Side-chain swaps in a nanobody against a nematode NifU-like protein

The starting design is a 121-residue nanobody (VHH) modelled against the NIF system FeS cluster assembly NifU N-terminal domain-containing protein from Rhabditida. All structures and binding outcomes here are computer predictions, and none has been measured. Residues are numbered sequentially along each chain, without an antibody numbering scheme.

Target sequence: MAFRLVPSTVRALSCPKVPLVTSTAKYHEKVIDHYENPRNVGALDKNDPNVGTGIVGAPACGDVMKLQIKVDENGKIVDAKFKTFGCGSAIASSSLATEWIRGKTIEYAGSIKNDQIAKELCLPPVKLHCSMLAQDAIEAALKDYKKKQGTKETAAGGESN

Starting nanobody: EVQLVESGGGTVQPGGSLRLSCEVSGTNFFILAMGWDRQAPGKQRELVATIDEYGDIKYADSVKGRFAISRDKDKNTVYLEMNNLKPEDTAVYYCDVLPVDEDDLRPIRSWGQGTQVTVSS

The predicted pose of the binder on its target:
């Protein structure tokens, strides 16, 4: 909730769910592209020890984002998937995030900031929370992955010594 | 859907303490936020305290410094430590959670049945 853009004194509807069809006419071309042709929609096995899962949300606005990464032995993100319940900007931010991190290291993914996403998609001020959710989703997925790697080591991971 | 089991209510004298707990159970869910609402006789339901997935906490002004919210993520349980209780704290306290289904991500706010807290002088 620290990353919500809606102050507690503002009505809950100040960040309403935007109808996907009618809102796309006012968005930058990259948002429309990612909305109409989302990259990496889907799911990975959350129980796979090499998959990190991040689920984040903005309860006041109803946006929820799930982002999953599969990481190889070298720290490379070999697969990235997302699912988003929310507005077109939330979908575009998730889609862009997965496109940027796929094929990159977990260090690179951890360096991505919301202002980079917002700038690339030319998000208006009222939609900046969508880029923040995307940053948070990456961070949550990385945290989950790293937690699993610690558990894998203590639980006698799959590789012999 | 999720099920909520509340416990810990009761009657205490002013200055006393109580600890409420609420355990959330079910399958295939992720909790975005947990907390407590209360409704005193003749008053509207009001938020008392919340804790989100990041551990960020909010309190109503009337309970700051006296109440402490916490959660156990492994047990999907939220607690409310209520200290220095006053007659004004007399209310039905409701567990207030915001779970989402991990597959469709639709958030559906849920409340418990409520537990009575009575502070009598």

The nanobody sits mainly on the target's strands. In CDR3, Val100, Leu105, Arg106 and Pro107 cover a patch around target Val64 and Phe85. Binder Glu102 forms a salt bridge with target Lys46, and Glu102 and Asp103 make backbone hydrogen bonds to target Lys66 and Lys83, respectively. In CDR1, Phe30 rests on target Ile55, and Leu32 on target Gly57 and Pro59. CDR2's Tyr54 hydrogen-bonds to Asp136 on a target helix. Each variant is compared with its parent, the best design up to that point.

1. Following L32V and D104E, the binder is predicted to hold the target less tightly. In the parent, Leu32 lies against target Gly57 and Pro59, while CDR3's Asp104 only grazes target Phe85. The variant cannot be placed reliably. Valine's shorter reach or glutamate's extra length could be responsible, but the two are not separated.

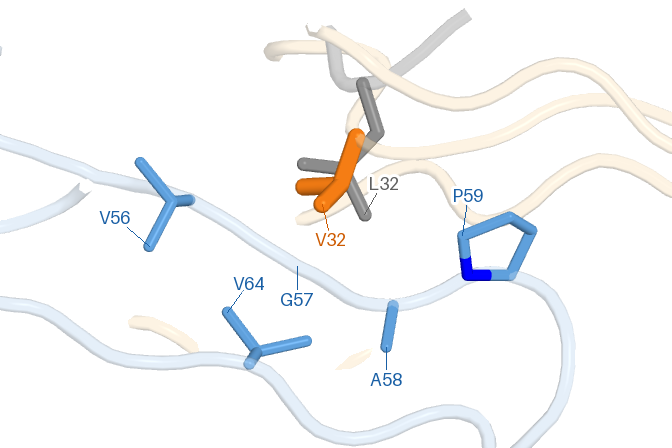
L32V near target Gly57, Pro59 and Val64, with the old side chain in gray, the new one in orange and target residues in blue. These views use one predicted model apiece and draw its polar contacts as dashes; the description keeps to bonds found in a majority of the models.

2. K58Q leaves predicted binding about level with the parent. Neither lysine nor glutamine at this CDR2 position keeps a lasting contact with the target, so the charge seems to matter little, although the binder settles differently. The parent stays.

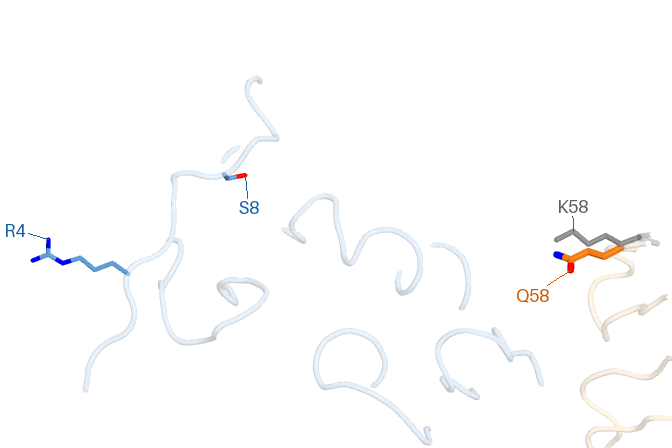
K58Q with target Arg4 and Ser8.

3. If D103S and L105P are applied, predicted binding goes down. The parent's Asp103 makes its backbone hydrogen bond to target Lys83, and Leu105 nestles among target Val64, Lys66, Lys83 and Thr84. No dependable complex emerges for the variant. Proline may distort the loop and serine removes a charge near target lysines, so either could contribute.

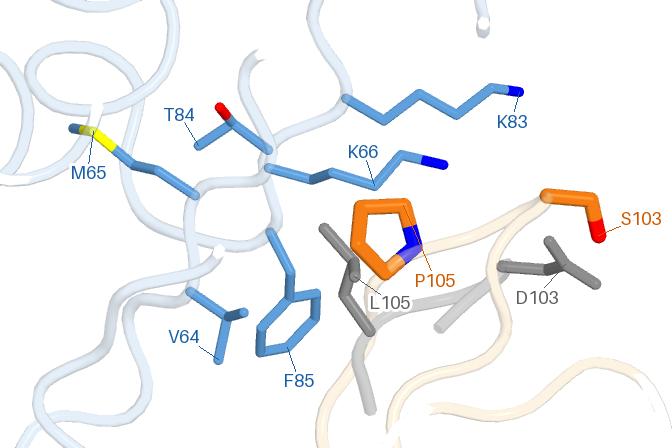
D103S and L105P with target Val64, Lys66, Lys83 and Phe85.

4. The affinity prediction for L105I is a decline from the parent. Leucine's fit between target Val64 and the two lysines gives way to an uncertain placement. Isoleucine is equally large and similarly greasy but branches closer to the backbone, which suggests that shape matters here.

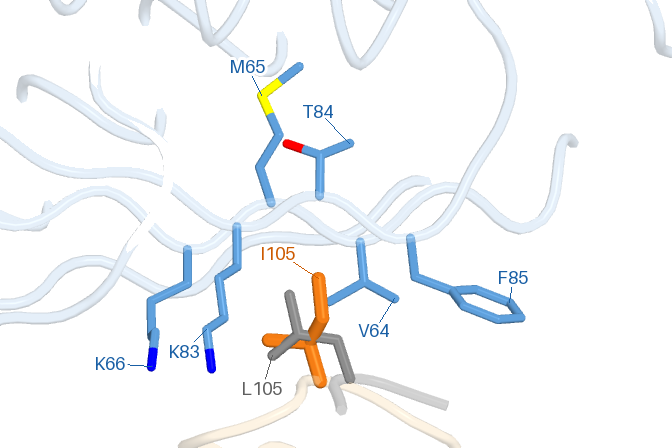
L105I with target Val64, Lys66, Lys83 and Thr84.

5. In the D52Y variant, modelled recognition of the target is poorer. CDR2's Asp52 has no regular partner on the target, yet with tyrosine the binder finds no convincing position. The contacts do not explain this.

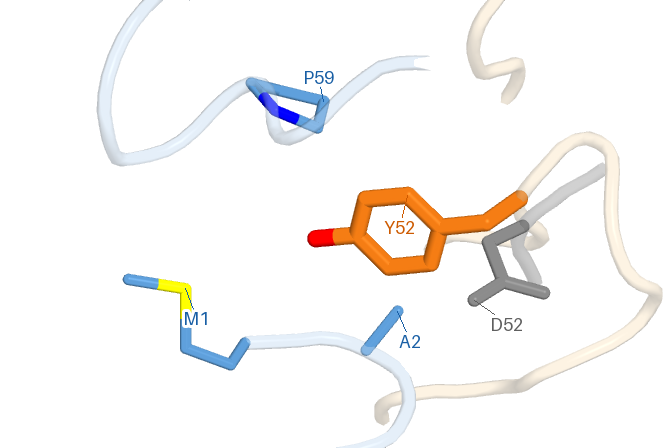
D52Y with target Met1, Ala2 and Pro59.

6. With L32I, the binder is expected to bind about as tightly as the parent. It repositions, and isoleucine keeps the contact with target Gly57 while trading Pro59 for Val64. One nonpolar contact apparently substitutes for another. Leu32 is retained.

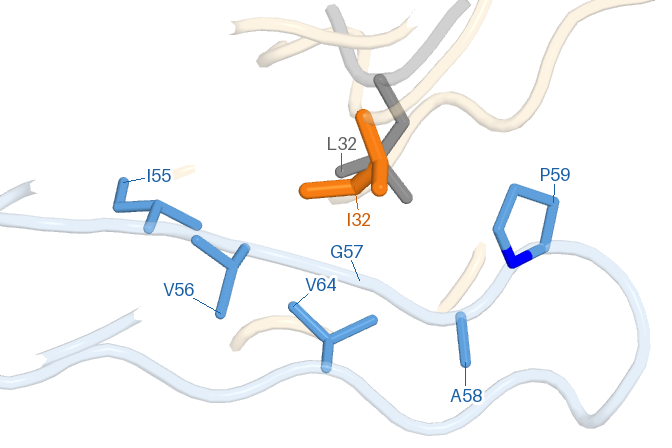
L32I with target Gly57, Pro59 and Val64.

7. Y54K sends predicted binding sharply up. Tyrosine's hydrogen bond to target Asp136 becomes a salt bridge, and the binder adjusts its position. A flexible, positively charged side chain plausibly suits this carboxylate better than a neutral ring does. This variant becomes the parent.

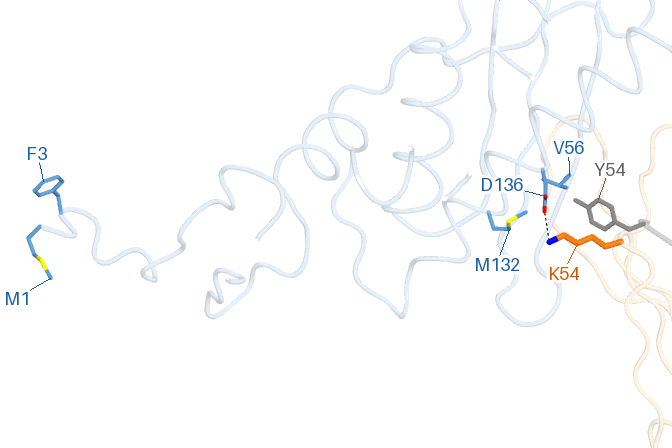
Y54K with target Val56, Met132 and Asp136.

8. If L105F is introduced, computed binding falls steeply. Leucine's contacts with target Val64, Lys66, Lys83 and Thr84 have no trustworthy counterpart, because the variant's docking is uncertain. The rigid ring is probably a poor match for the space leucine fills.

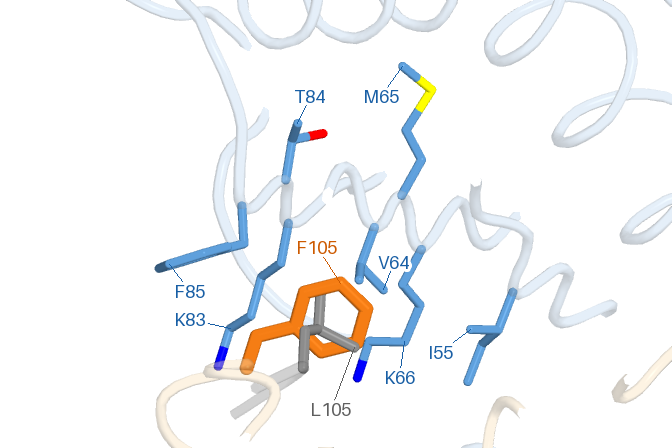
L105F with target Val64, Lys66, Lys83 and Phe85.

9. For L105Q, the affinity forecast is a large decline. The model again fails to settle on a complex. Glutamine puts a polar amide where leucine meets target Val64 and, presumably, the hydrocarbon stems of Lys66 and Lys83. Together with isoleucine and phenylalanine, it suggests a need for both nonpolar character and a particular shape.

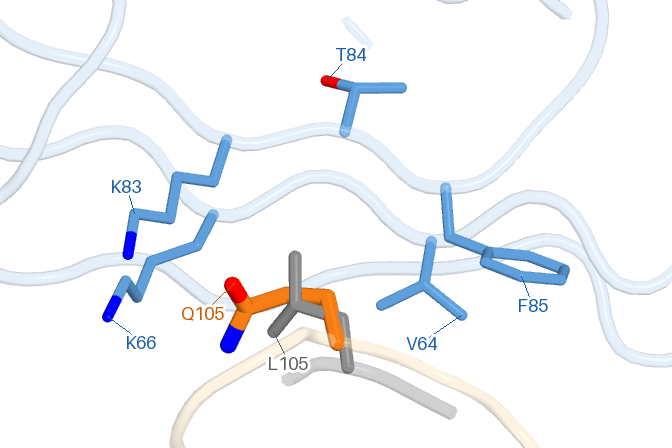
L105Q with target Val64, Lys66, Lys83 and Thr84.

10. With L98I and P107Y, both in CDR3, predicted recognition is poorer. Ile98 keeps leucine's contact with target Pro59 and adds Pro7. Tyr107 gives up proline's contact with target Phe85, lying instead against Gly62 and Val64 and hydrogen-bonding to the Gly62 backbone.

In the altered arrangement, binder Leu32 reaches target Val56 and binder Glu6 forms a salt bridge with target Arg4, but binder Arg45 also approaches that arginine. Repulsion there or the loss of Phe85 may outweigh the additions, and neither swap can be singled out.

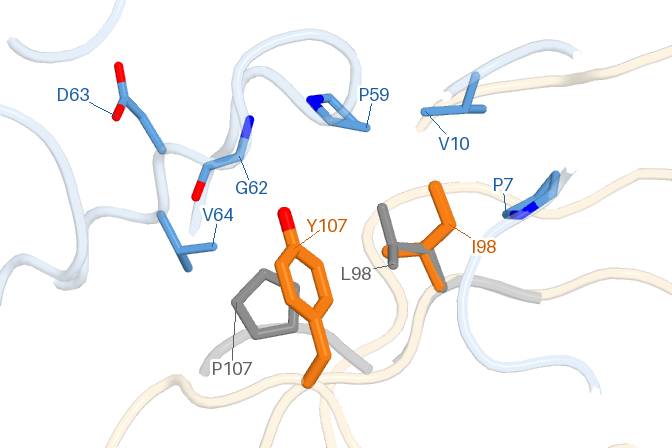
L98I and P107Y with target Pro7, Pro59, Gly62 and Val64, the old binder overlaid on the new pose.

11. Following F30H, the binder is predicted to bind more tightly. Histidine still lies against target Ile55, as phenylalanine does, and also hydrogen-bonds to its backbone. The binder moves, and its Glu53 gains a hydrogen bond to the backbone of target Gly57. A ring with polar atoms seems to suit a strand that offers both a greasy side chain and an accessible backbone. The swap is carried forward.

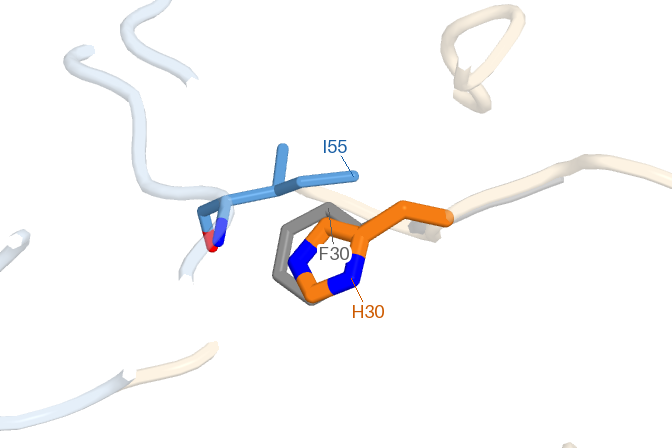
F30H with target Ile55.

12. N28Y brings a large drop in predicted binding. In the current parent, CDR1's Asn28 hydrogen-bonds to target Lys46, whereas the tyrosine variant has no well-defined bound position. A bulky ring may be unable to reproduce the small amide's bonding geometry.

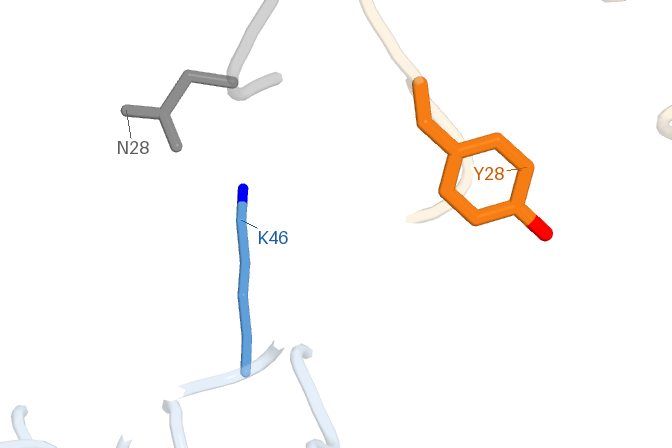
N28Y with target Lys46, the variant overlaid on the earlier design's pose.

13. If A33L and P99W are applied, predicted binding goes up. CDR1's Ala33 scarcely reaches target Pro59, while leucine sits against it. CDR3 position 99 has no persistent target contact as proline or tryptophan, and binder Leu105 loses touch with target Thr84. Fuller coverage of Pro59 is a plausible cause, but tryptophan could act through loop shape, so the credit cannot be divided. Both swaps enter the parent.

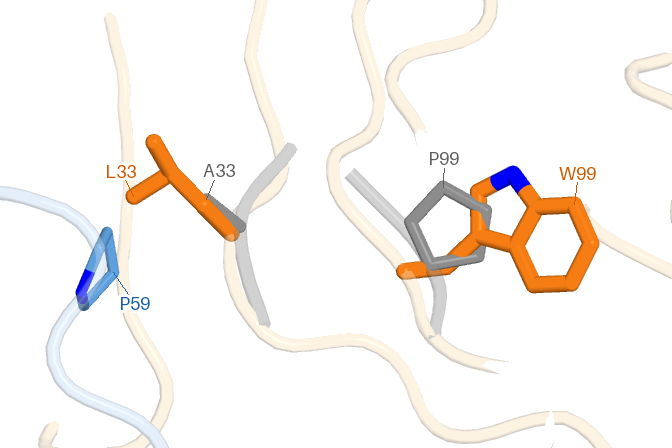
A33L and P99W with target Pro59.

14. The computed affinity of P107I declines from the parent's. Proline touches target Val64 and Phe85, whereas isoleucine touches Gly62 and Val64. Also lost are the binder's Leu33 contact with Pro59, its Glu53 bond to Gly57 and a salt bridge from its Asp103 to Lys66. Binder Lys73 comes close to the like-charged target Lys143. Tyrosine at 107 also leaves Phe85, so proline may hold the loop in a shape that keeps this contact.

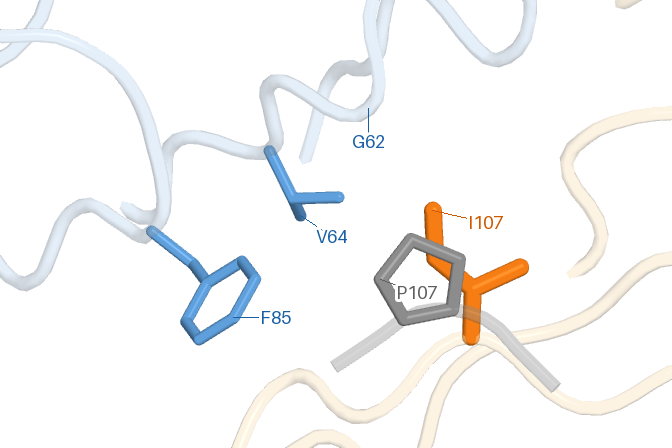
P107I with target Gly62, Val64 and Phe85.

15. In the variant with N28W and E53F, modelled recognition is much poorer. Trp28 only brushes target Lys46, where asparagine makes a hydrogen bond. Phe53 leans on target Val56 in place of glutamate's bond to the Gly57 backbone. Trading two polar links for aromatic bulk appears costly. This agrees with N28Y, though the share due to E53F is unknown.

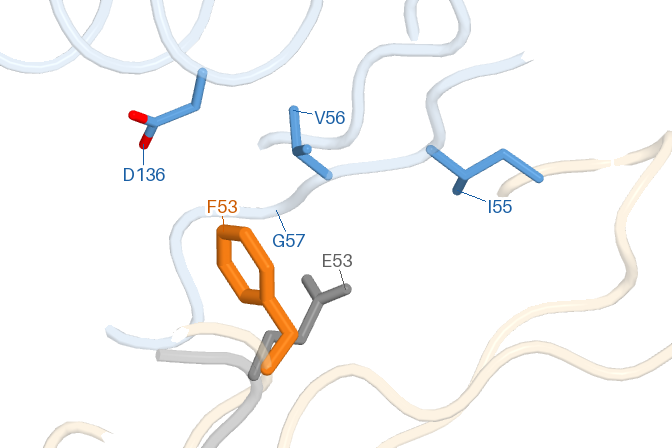
E53F with target Ile55, Val56, Gly57 and Asp136.

16. With L105R, the binder is expected to bind far less tightly. Arginine keeps target Lys83 but leaves Val64 and Lys66 for Thr84 and Phe85. Binder Val100 also loses target Val64, and binder Asp103 loses both its salt bridge to Lys66 and its backbone bond to Lys83. A long positive side chain beside two lysines probably unseats this stretch of CDR3.

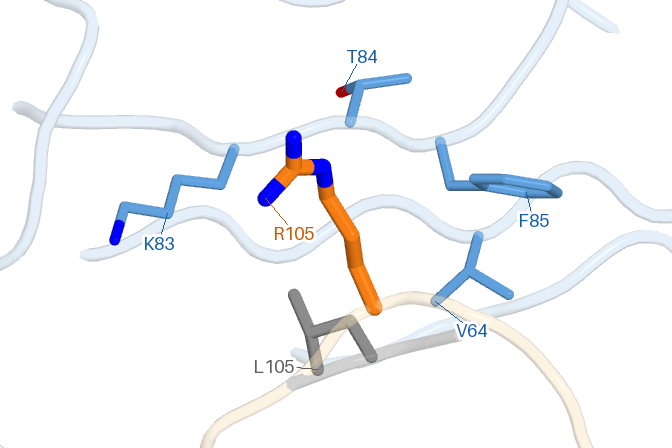
L105R with target Val64, Lys83, Thr84 and Phe85, the old binder overlaid on the new pose.

17. L33M leaves predicted binding essentially flat. Methionine lies against target Pro59 just as leucine does, suggesting that either medium-sized nonpolar side chain serves. The parent keeps leucine.

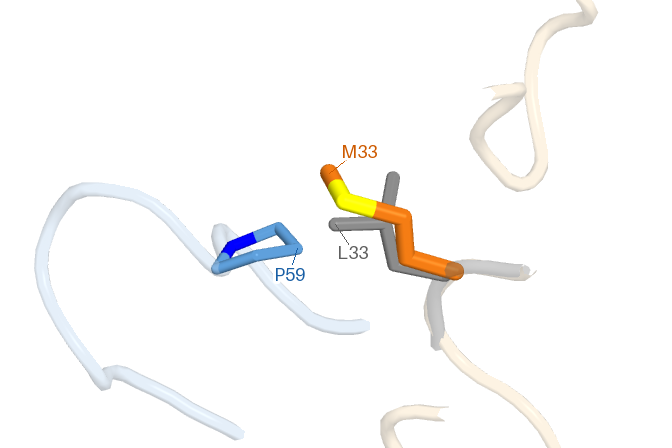
L33M with target Pro59.

The best design overall is variant 13, which carries F30H, A33L, Y54K and P99W. It is predicted to bind far better than the starting nanobody, and its interface is modelled with confidence.

Final nanobody: EVQLVESGGGTVQPGGSLRLSCEVSGTNFHILLMGWDRQAPGKQRELVATIDEKGDIKYADSVKGRFAISRDKDKNTVYLEMNNLKPEDTAVYYCDVLWVDEDDLRPIRSWGQGTQVTVSS

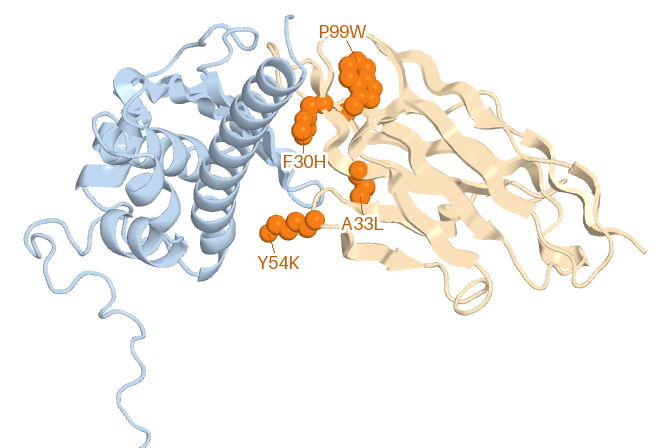
The final complex, with the target in pale blue, the binder in pale orange and the side chains that differ from the start as orange spheres.

The predictions favor a binder with a closely fitted nonpolar core. Its Val100, Leu105, Arg106 and Pro107 cover the target's Val64 and Phe85 patch, with leucine preferred at 105 and proline at 107 over every alternative tried. Target Pro59 is covered by binder Leu98 and by leucine or methionine at 33, both modelled only alongside Trp99.

Around that core, the predictions favor matched polar partners. Lysine at binder position 54, facing target Asp136, gives the largest single-swap gain. Histidine at 30 engages both the surface and the backbone of target Ile55, while binder Glu53 bonds to the Gly57 backbone and binder Asn28 to Lys46. The binder's Glu102, Asp103 and framework Asp74 pair with target Lys46, Lys66 and Lys147, respectively.

The predictions disfavor large aromatics at binder positions 28 and 52, replacements at 107 that give up target Phe85, and changes of shape, polarity or charge at 105.